Designing a nanobody against a Burkholderia Fis family transcriptional regulator

An arginine in a loop of the target, a Fis family transcriptional regulator from Burkholderia, meets the starting nanobody in two ways: it offers a surface to pack against and it forms hydrogen bonds with the binder's backbone. Nearby helices present a cluster of glutamates and a stretch of nonpolar surface. All structures and binding effects described here are predicted by computation, and none is measured.

Target sequence: MKRRHPLTKAHLLPLPAALVRQQQLRHHVALSMLLDQRAGPTQLAILLNVVEITYLLTSSAEVETVSLARFRQAEMALEACFGQLGEGSVTREFAQREAIEQILAVHDEQLLSVPSHRYLEAQERAKQLADARRSVIPDRS

Starting nanobody sequence: QVQLVETGGGLVQPGGSLRLSCTASGFTISDYRMTWYRQAPGKQRELVAVISHDGGSTNYTDSVRGRFTISRDNTKNMVYLQMNSLKPEDTAVYYCNVRMSGSWGQGTQVTVSS

Residues are numbered sequentially along each chain, without an antibody numbering scheme. In the starting model, all three of the binder's complementarity-determining regions (CDRs) reach the target loop that carries this arginine, Arg133, and its neighbour Arg134. Binder Arg33 and Arg99 pair with the glutamates, while framework residues rest on the target helix around Met76 and Gly83. Each trial makes one mutation in the current lead, the best design so far.

Trial 1. The mutation p.Gly102Leu adds a branched, nonpolar side chain to CDR3, where glycine makes no lasting contact with the target. The variant scores far above the starting design and becomes the current lead. Leu102 settles against target Pro41 and Leu85, while binder Gln44 loses a hydrogen bond to target Thr91. Covering previously unused hydrophobic surface probably outweighs that loss.

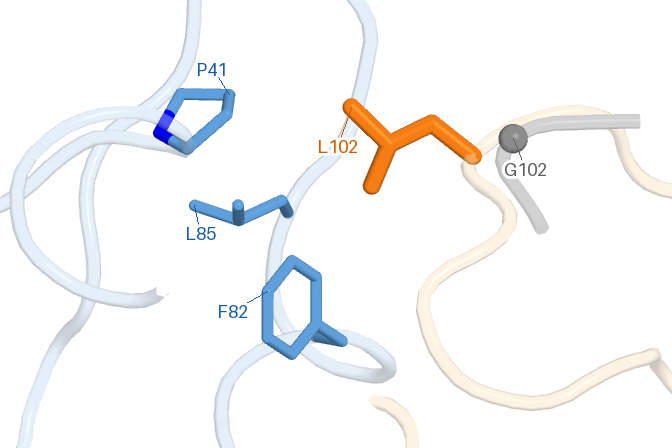
Close-up of p.Gly102Leu, with the old residue in gray, the new side chain in orange, and target Pro41, Phe82 and Leu85 in blue. Each close-up shows one of several predicted models, with close polar atoms joined by dashes; the discussion ignores those that don't recur across predictions.

Trial 2. Binder Ser101, also in CDR3, only grazes target Arg133, and p.Ser101Arg gives it a long, positive side chain. This is expected to reduce affinity greatly, so serine stays. The variant has no reliable bound model from which to read contacts. Crowding and repulsion from Arg133 are plausible causes.

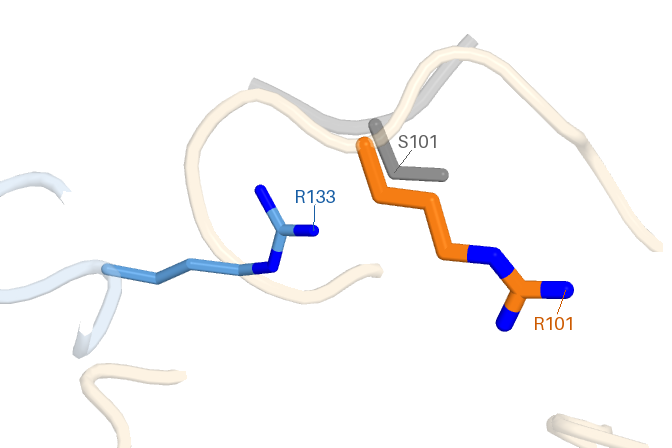
The mutation p.Ser101Arg, shown with target Arg133.

Trial 3. In CDR1, p.Tyr32Glu replaces an aromatic ring that lies against target Ala132 and Arg133. The result scores below the current lead and is set aside. Glu32 still touches Arg133 but forms no salt bridge and no longer reaches Ala132. Among other shifts, binder Asp31 loses its backbone hydrogen bond to target Arg134. The carboxylate may give up some of its water without gaining a partner in return.

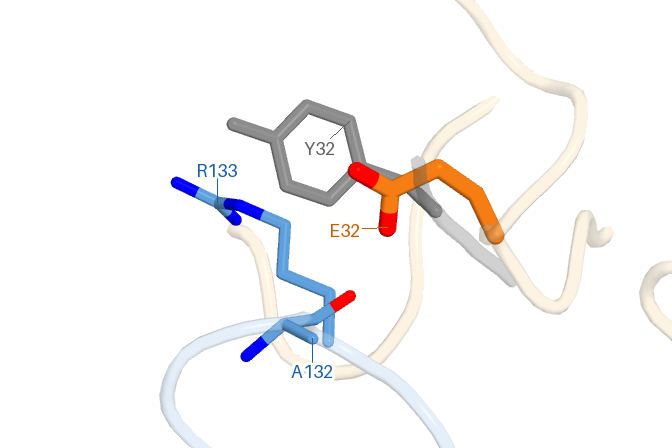
The mutation p.Tyr32Glu beside target Ala132 and Arg133.

Trial 4. The mutation p.His53Asp puts an acid in CDR2, where histidine rests against target Arg134. Predicted affinity falls sharply, and histidine is retained. Asp53 does form a salt bridge with Arg134, but binder Arg33 loses its backbone-to-backbone hydrogen bond with target Arg133 and its contact with Ser135. The new ion pair seems to come at the expense of the fit along the target loop.

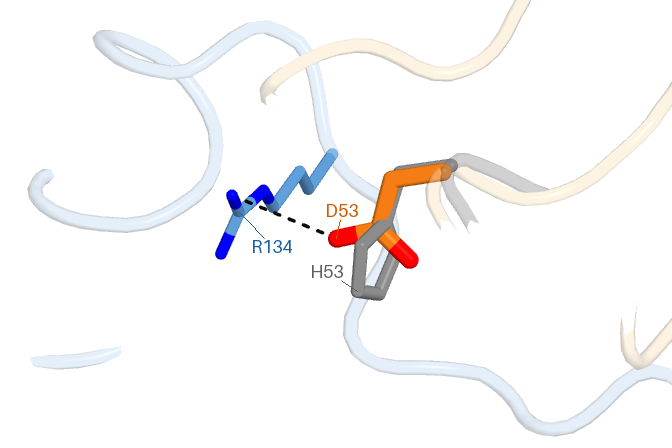
A view of p.His53Asp with target Arg134.

Trial 5. With p.Ser101Asp, a short acid replaces the CDR3 serine that brushes target Arg133. The variant scores below the current lead and is dropped. Aspartate makes the same marginal contact and no salt bridge. It is probably too short to pair with the arginine, leaving an uncompensated charge near the interface.

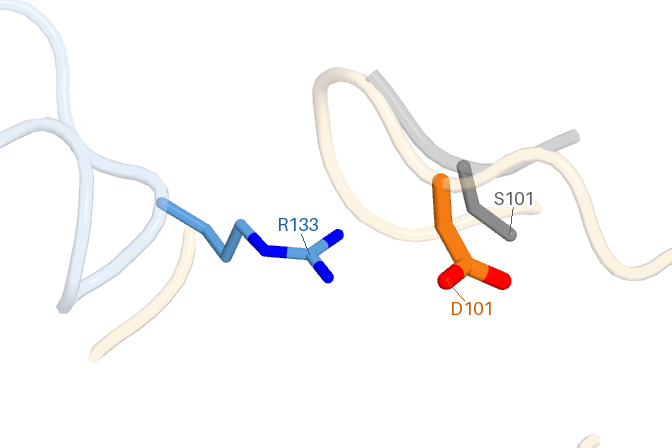
Close-up of p.Ser101Asp and target Arg133.

Trial 6. The mutation p.Ser101Glu exchanges the same serine, with its faint contact to target Arg133, for an acid one methylene longer than aspartate. It scores level with the current lead and is not carried forward. Glu101 forms a salt bridge with Arg133, and binder Gln44 gains hydrogen bonds. However, binder Leu102 leaves target Leu85, and binder Arg33 loses a salt bridge to target Asp139. The gains and losses appear to cancel.

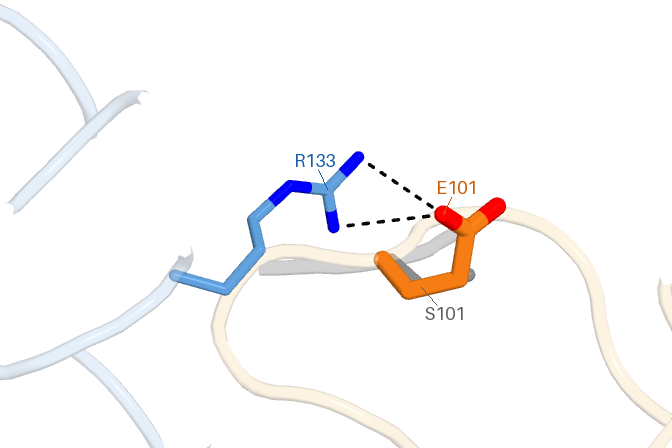
Target Arg133 alongside the mutation p.Ser101Glu.

Trial 7. In p.Ser101Ile, a branched hydrophobic residue takes the place of the serine at the edge of target Arg133. The change is expected to reduce affinity and is not kept. Ile101 reaches target Phe82, but binder Leu102 again parts from target Leu85. A larger residue here may compromise the seating of its neighbour.

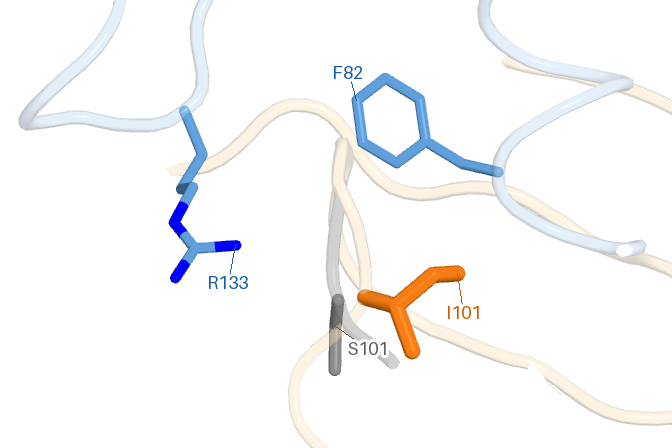
The mutation p.Ser101Ile with target Phe82 and Arg133.

Trial 8. Binder Met100 in CDR3 lies against target Leu48 and Phe82, and p.Met100Ile changes its shape while keeping it nonpolar. The variant scores below the current lead, which keeps its methionine. Isoleucine holds on to Phe82 but loses Leu48. Elsewhere, target Asp139 loses its salt bridge with binder Arg33 and sits close to the like charge of binder Asp54. Methionine's long, flexible chain probably spans this patch better than a shorter, branched one.

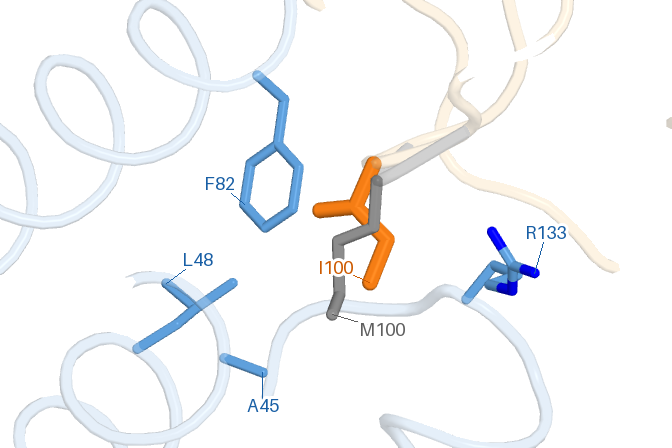
The mutation p.Met100Ile among target Ala45, Leu48, Phe82 and Arg133.

Trial 9. The mutation p.Val98Gln substitutes a polar amide for the CDR3 valine that packs against target Arg133. Affinity is predicted to drop, so valine remains. Although longer, glutamine hardly contacts Arg133, and the salt bridge from binder Arg33 to target Asp139 disappears. A compact nonpolar group likely makes a better support for the arginine.

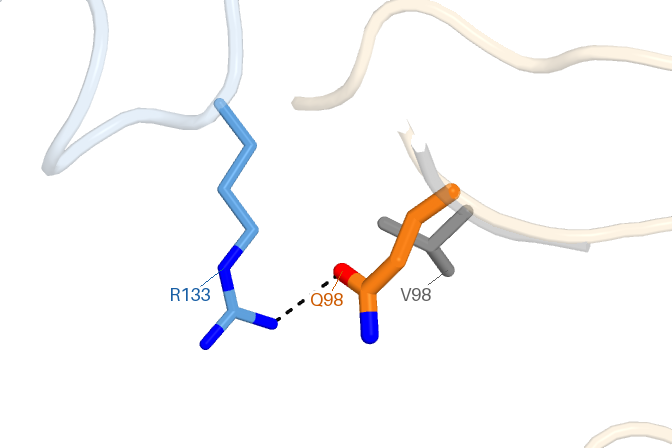
A view of p.Val98Gln next to target Arg133.

Trial 10. In CDR1, p.Ser30Gly removes the side chain from a residue that only skims target Arg134. Predicted affinity is essentially unchanged, and the current lead stands. Gly30 has no persistent target contact, which suggests a peripheral position. The salt bridge from binder Arg33 to target Asp139 is lost here too, so its loss alone is unlikely to explain trials 8 and 9.

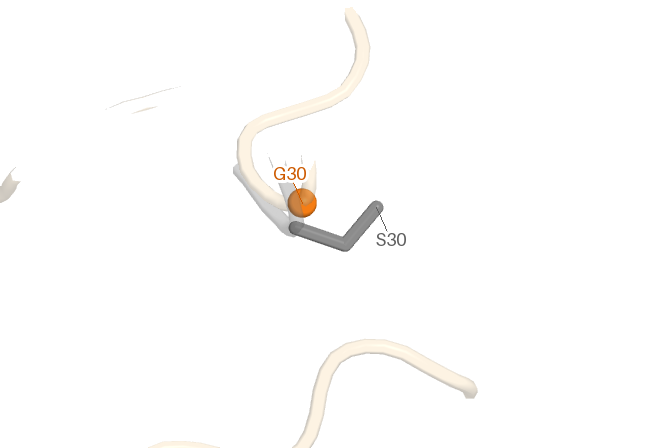
Close-up of p.Ser30Gly, with no target residue near enough to be drawn.

Trial 11. The mutation p.Arg99Val puts a small nonpolar residue in CDR3. The arginine it replaces forms salt bridges with target Glu52, Glu75 and Glu79, makes hydrogen bonds to Arg133 and Arg134, and packs against Leu48 and the loop through Ser135. The variant scores far below the current lead and is discarded. No dependable model of the complex emerges, presumably because valine can neither balance the acidic cluster nor link it to the loop.

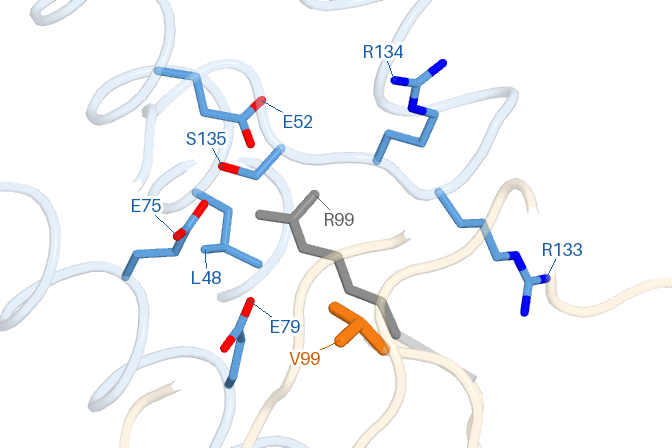
The mutation p.Arg99Val with target Glu52, Glu75, Glu79 and the loop from Arg133 to Ser135.

Trial 12. With p.Ser30Asn, an amide replaces the CDR1 serine that lightly touches target Arg134. The two designs score about alike, and serine is kept. Asn30 finds no stable partner on the target, consistent with this position contributing little.

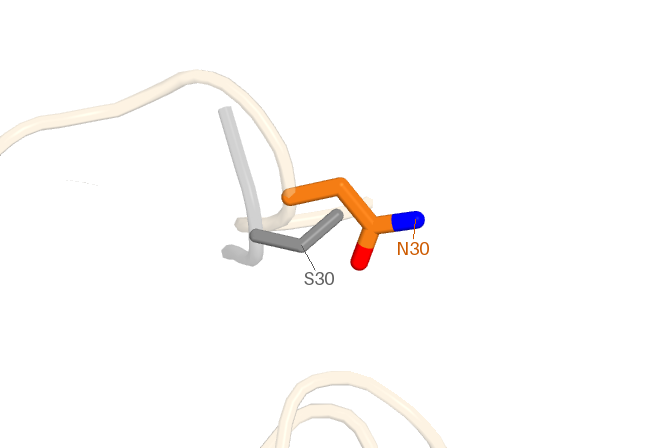
Close-up of p.Ser30Asn, with no target residue within drawing distance.

Trial 13. The mutation p.Arg99Asn offers a neutral, polar side chain in place of the arginine that joins the target's glutamates to its loop. It is expected to reduce affinity severely and is rejected. The binder cannot be placed on the target with confidence. Asparagine can form hydrogen bonds, but it apparently lacks the necessary reach or charge.

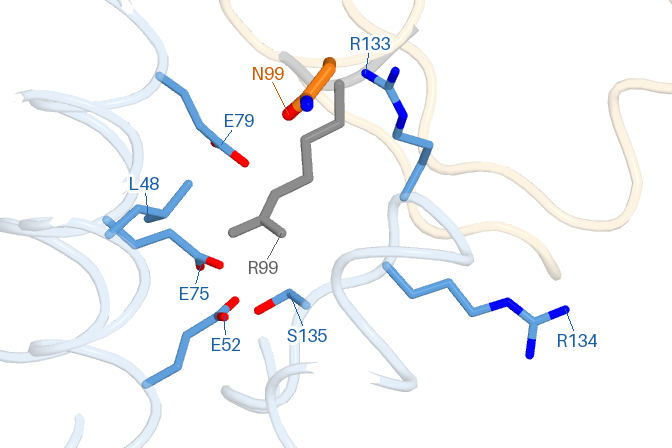
The p.Arg99Asn variant laid onto the earlier design's pose, with target Glu52, Glu75, Glu79 and Arg133 to Ser135.

Trial 14. In p.Arg99Asp, the binder residue paired with target Glu52, Glu75 and Glu79 has its charge reversed. This variant also scores far below the current lead, and arginine stays. Its bound arrangement is uncertain. The glutamates would likely repel aspartate, but since neutral replacements also fare badly, losing arginine may be explanation enough.

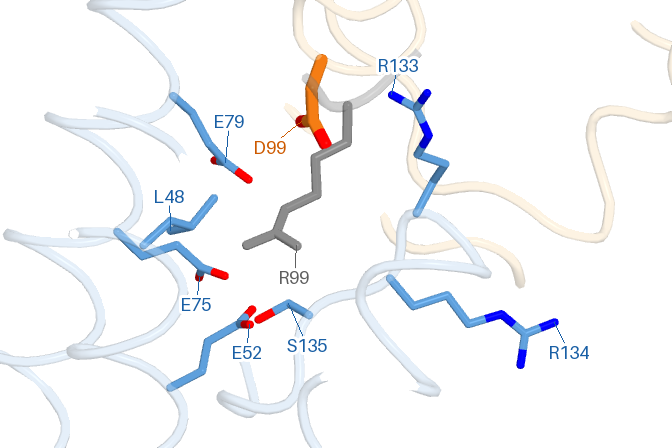
The p.Arg99Asp variant superimposed on the earlier design's pose, with target Glu52, Glu75, Glu79 and Arg133 to Ser135.

Trial 15. Binder Ser57 in CDR2 sits against target Asp139, and p.Ser57Gly removes its side chain. The variant scores above the current lead and takes its place. Gly57 makes only glancing contact with target Asp139 and Arg140, so the contacts do not account for the gain. Glycine may allow the CDR2 backbone a more comfortable conformation.

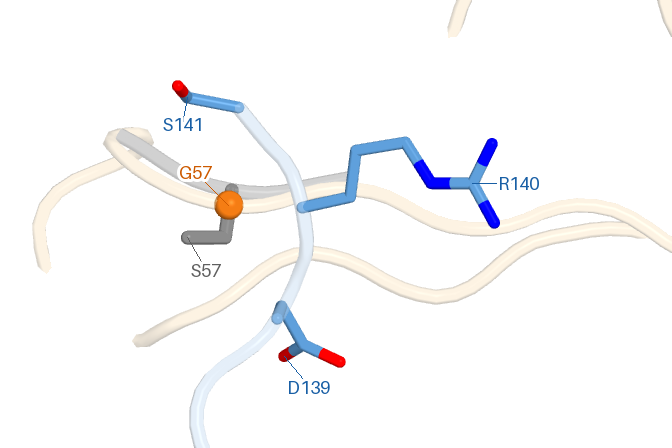
The mutation p.Ser57Gly near target Asp139, Arg140 and Ser141.

Trial 16. The mutation p.Tyr32Lys puts a flexible, positive side chain where the CDR1 tyrosine contacts target Ala132 and Arg133. It is expected to enhance affinity, and the variant becomes the current lead. Lys32 keeps only the Arg133 contact, as glutamate does in trial 3, and losses elsewhere include the salt bridge from binder Asp31 to target Arg134. These contacts leave the improvement unexplained. Lysine's methylene chain may serve for packing while its charge complements the target's glutamates at longer range, which would also fit the opposite result for Glu32.

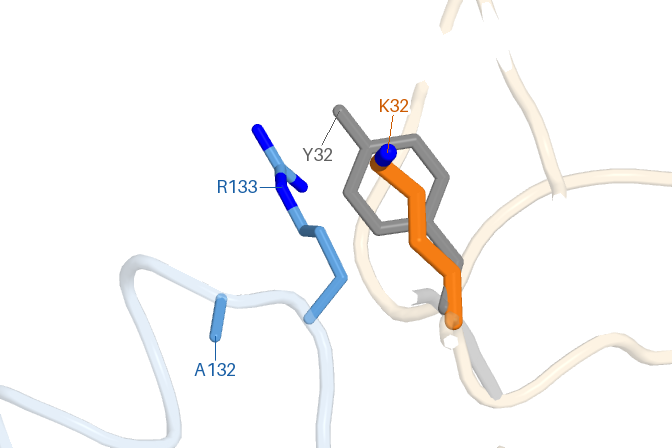
Close-up of p.Tyr32Lys with target Ala132 and Arg133.

Trial 17. In CDR1, p.Asp31Tyr places an aromatic ring on a residue whose backbone forms a hydrogen bond to target Arg134. The variant scores on a par with the current lead and is not adopted. Tyr31 only brushes target Ala132 and Arg134, while binder His53 and Arg99 gain hydrogen bonds to target Arg134 and Ser135, respectively. These may make up for the lost bond.

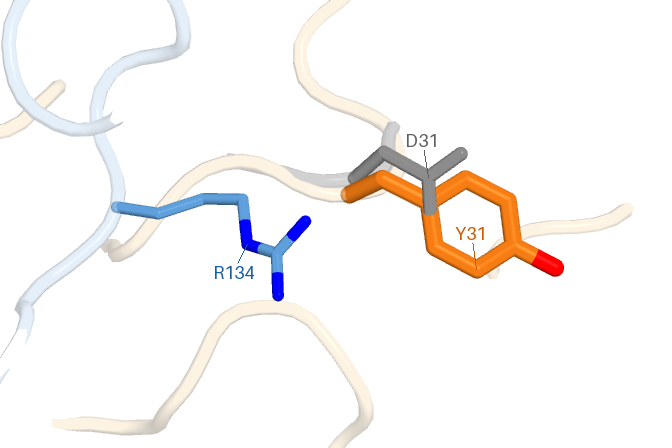
The mutation p.Asp31Tyr beside target Arg134.

The best design overall is the one from trial 16, p.Tyr32Lys + p.Ser57Gly + p.Gly102Leu. It scores far above the starting nanobody, and its interface is modelled with confidence. In this model, binder Ser52 and the backbone of Gly57 both form hydrogen bonds to target Asp139.

Final nanobody sequence: QVQLVETGGGLVQPGGSLRLSCTASGFTISDKRMTWYRQAPGKQRELVAVISHDGGGTNYTDSVRGRFTISRDNTKNMVYLQMNSLKPEDTAVYYCNVRMSLSWGQGTQVTVSS

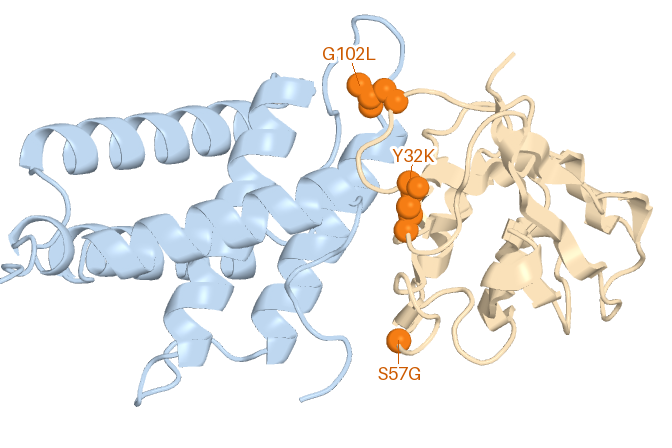
The whole final complex, with the target in pale blue, the binder in pale orange and the side chains that differ from the start as orange spheres.

For this target, the predictions favor a binder that brings positive charge to the glutamate cluster and covers the adjacent nonpolar surface. Binder Arg99 appears to be the anchor, joined by Arg33 at target Glu75 and Glu79. In CDR3, the preferred residues are a compact valine at 98 against target Arg133, a long methionine at 100 across Leu48 and Phe82, and a leucine at 102 on Pro41 and Leu85. The predictions also favor lysine at binder position 32, histidine at 53 and glycine at 57. Framework residues Tyr37, Arg45, Leu47 and Trp104 cover the target helix, although no trial tests them.

The changes to avoid, on these predictions, are replacing binder Arg99, shortening Met100 to isoleucine, putting glutamine at 98, and introducing acids at 32 or 53 merely because a target arginine is close. Serine suffices at binder position 101, where glutamate is tolerated but arginine, aspartate and isoleucine are disfavored. Positions 30 and 31 accept the substitutions tried without benefit. A new contact is most likely to enhance predicted affinity when it leaves the fit along the target loop and the hydrophobic patch intact.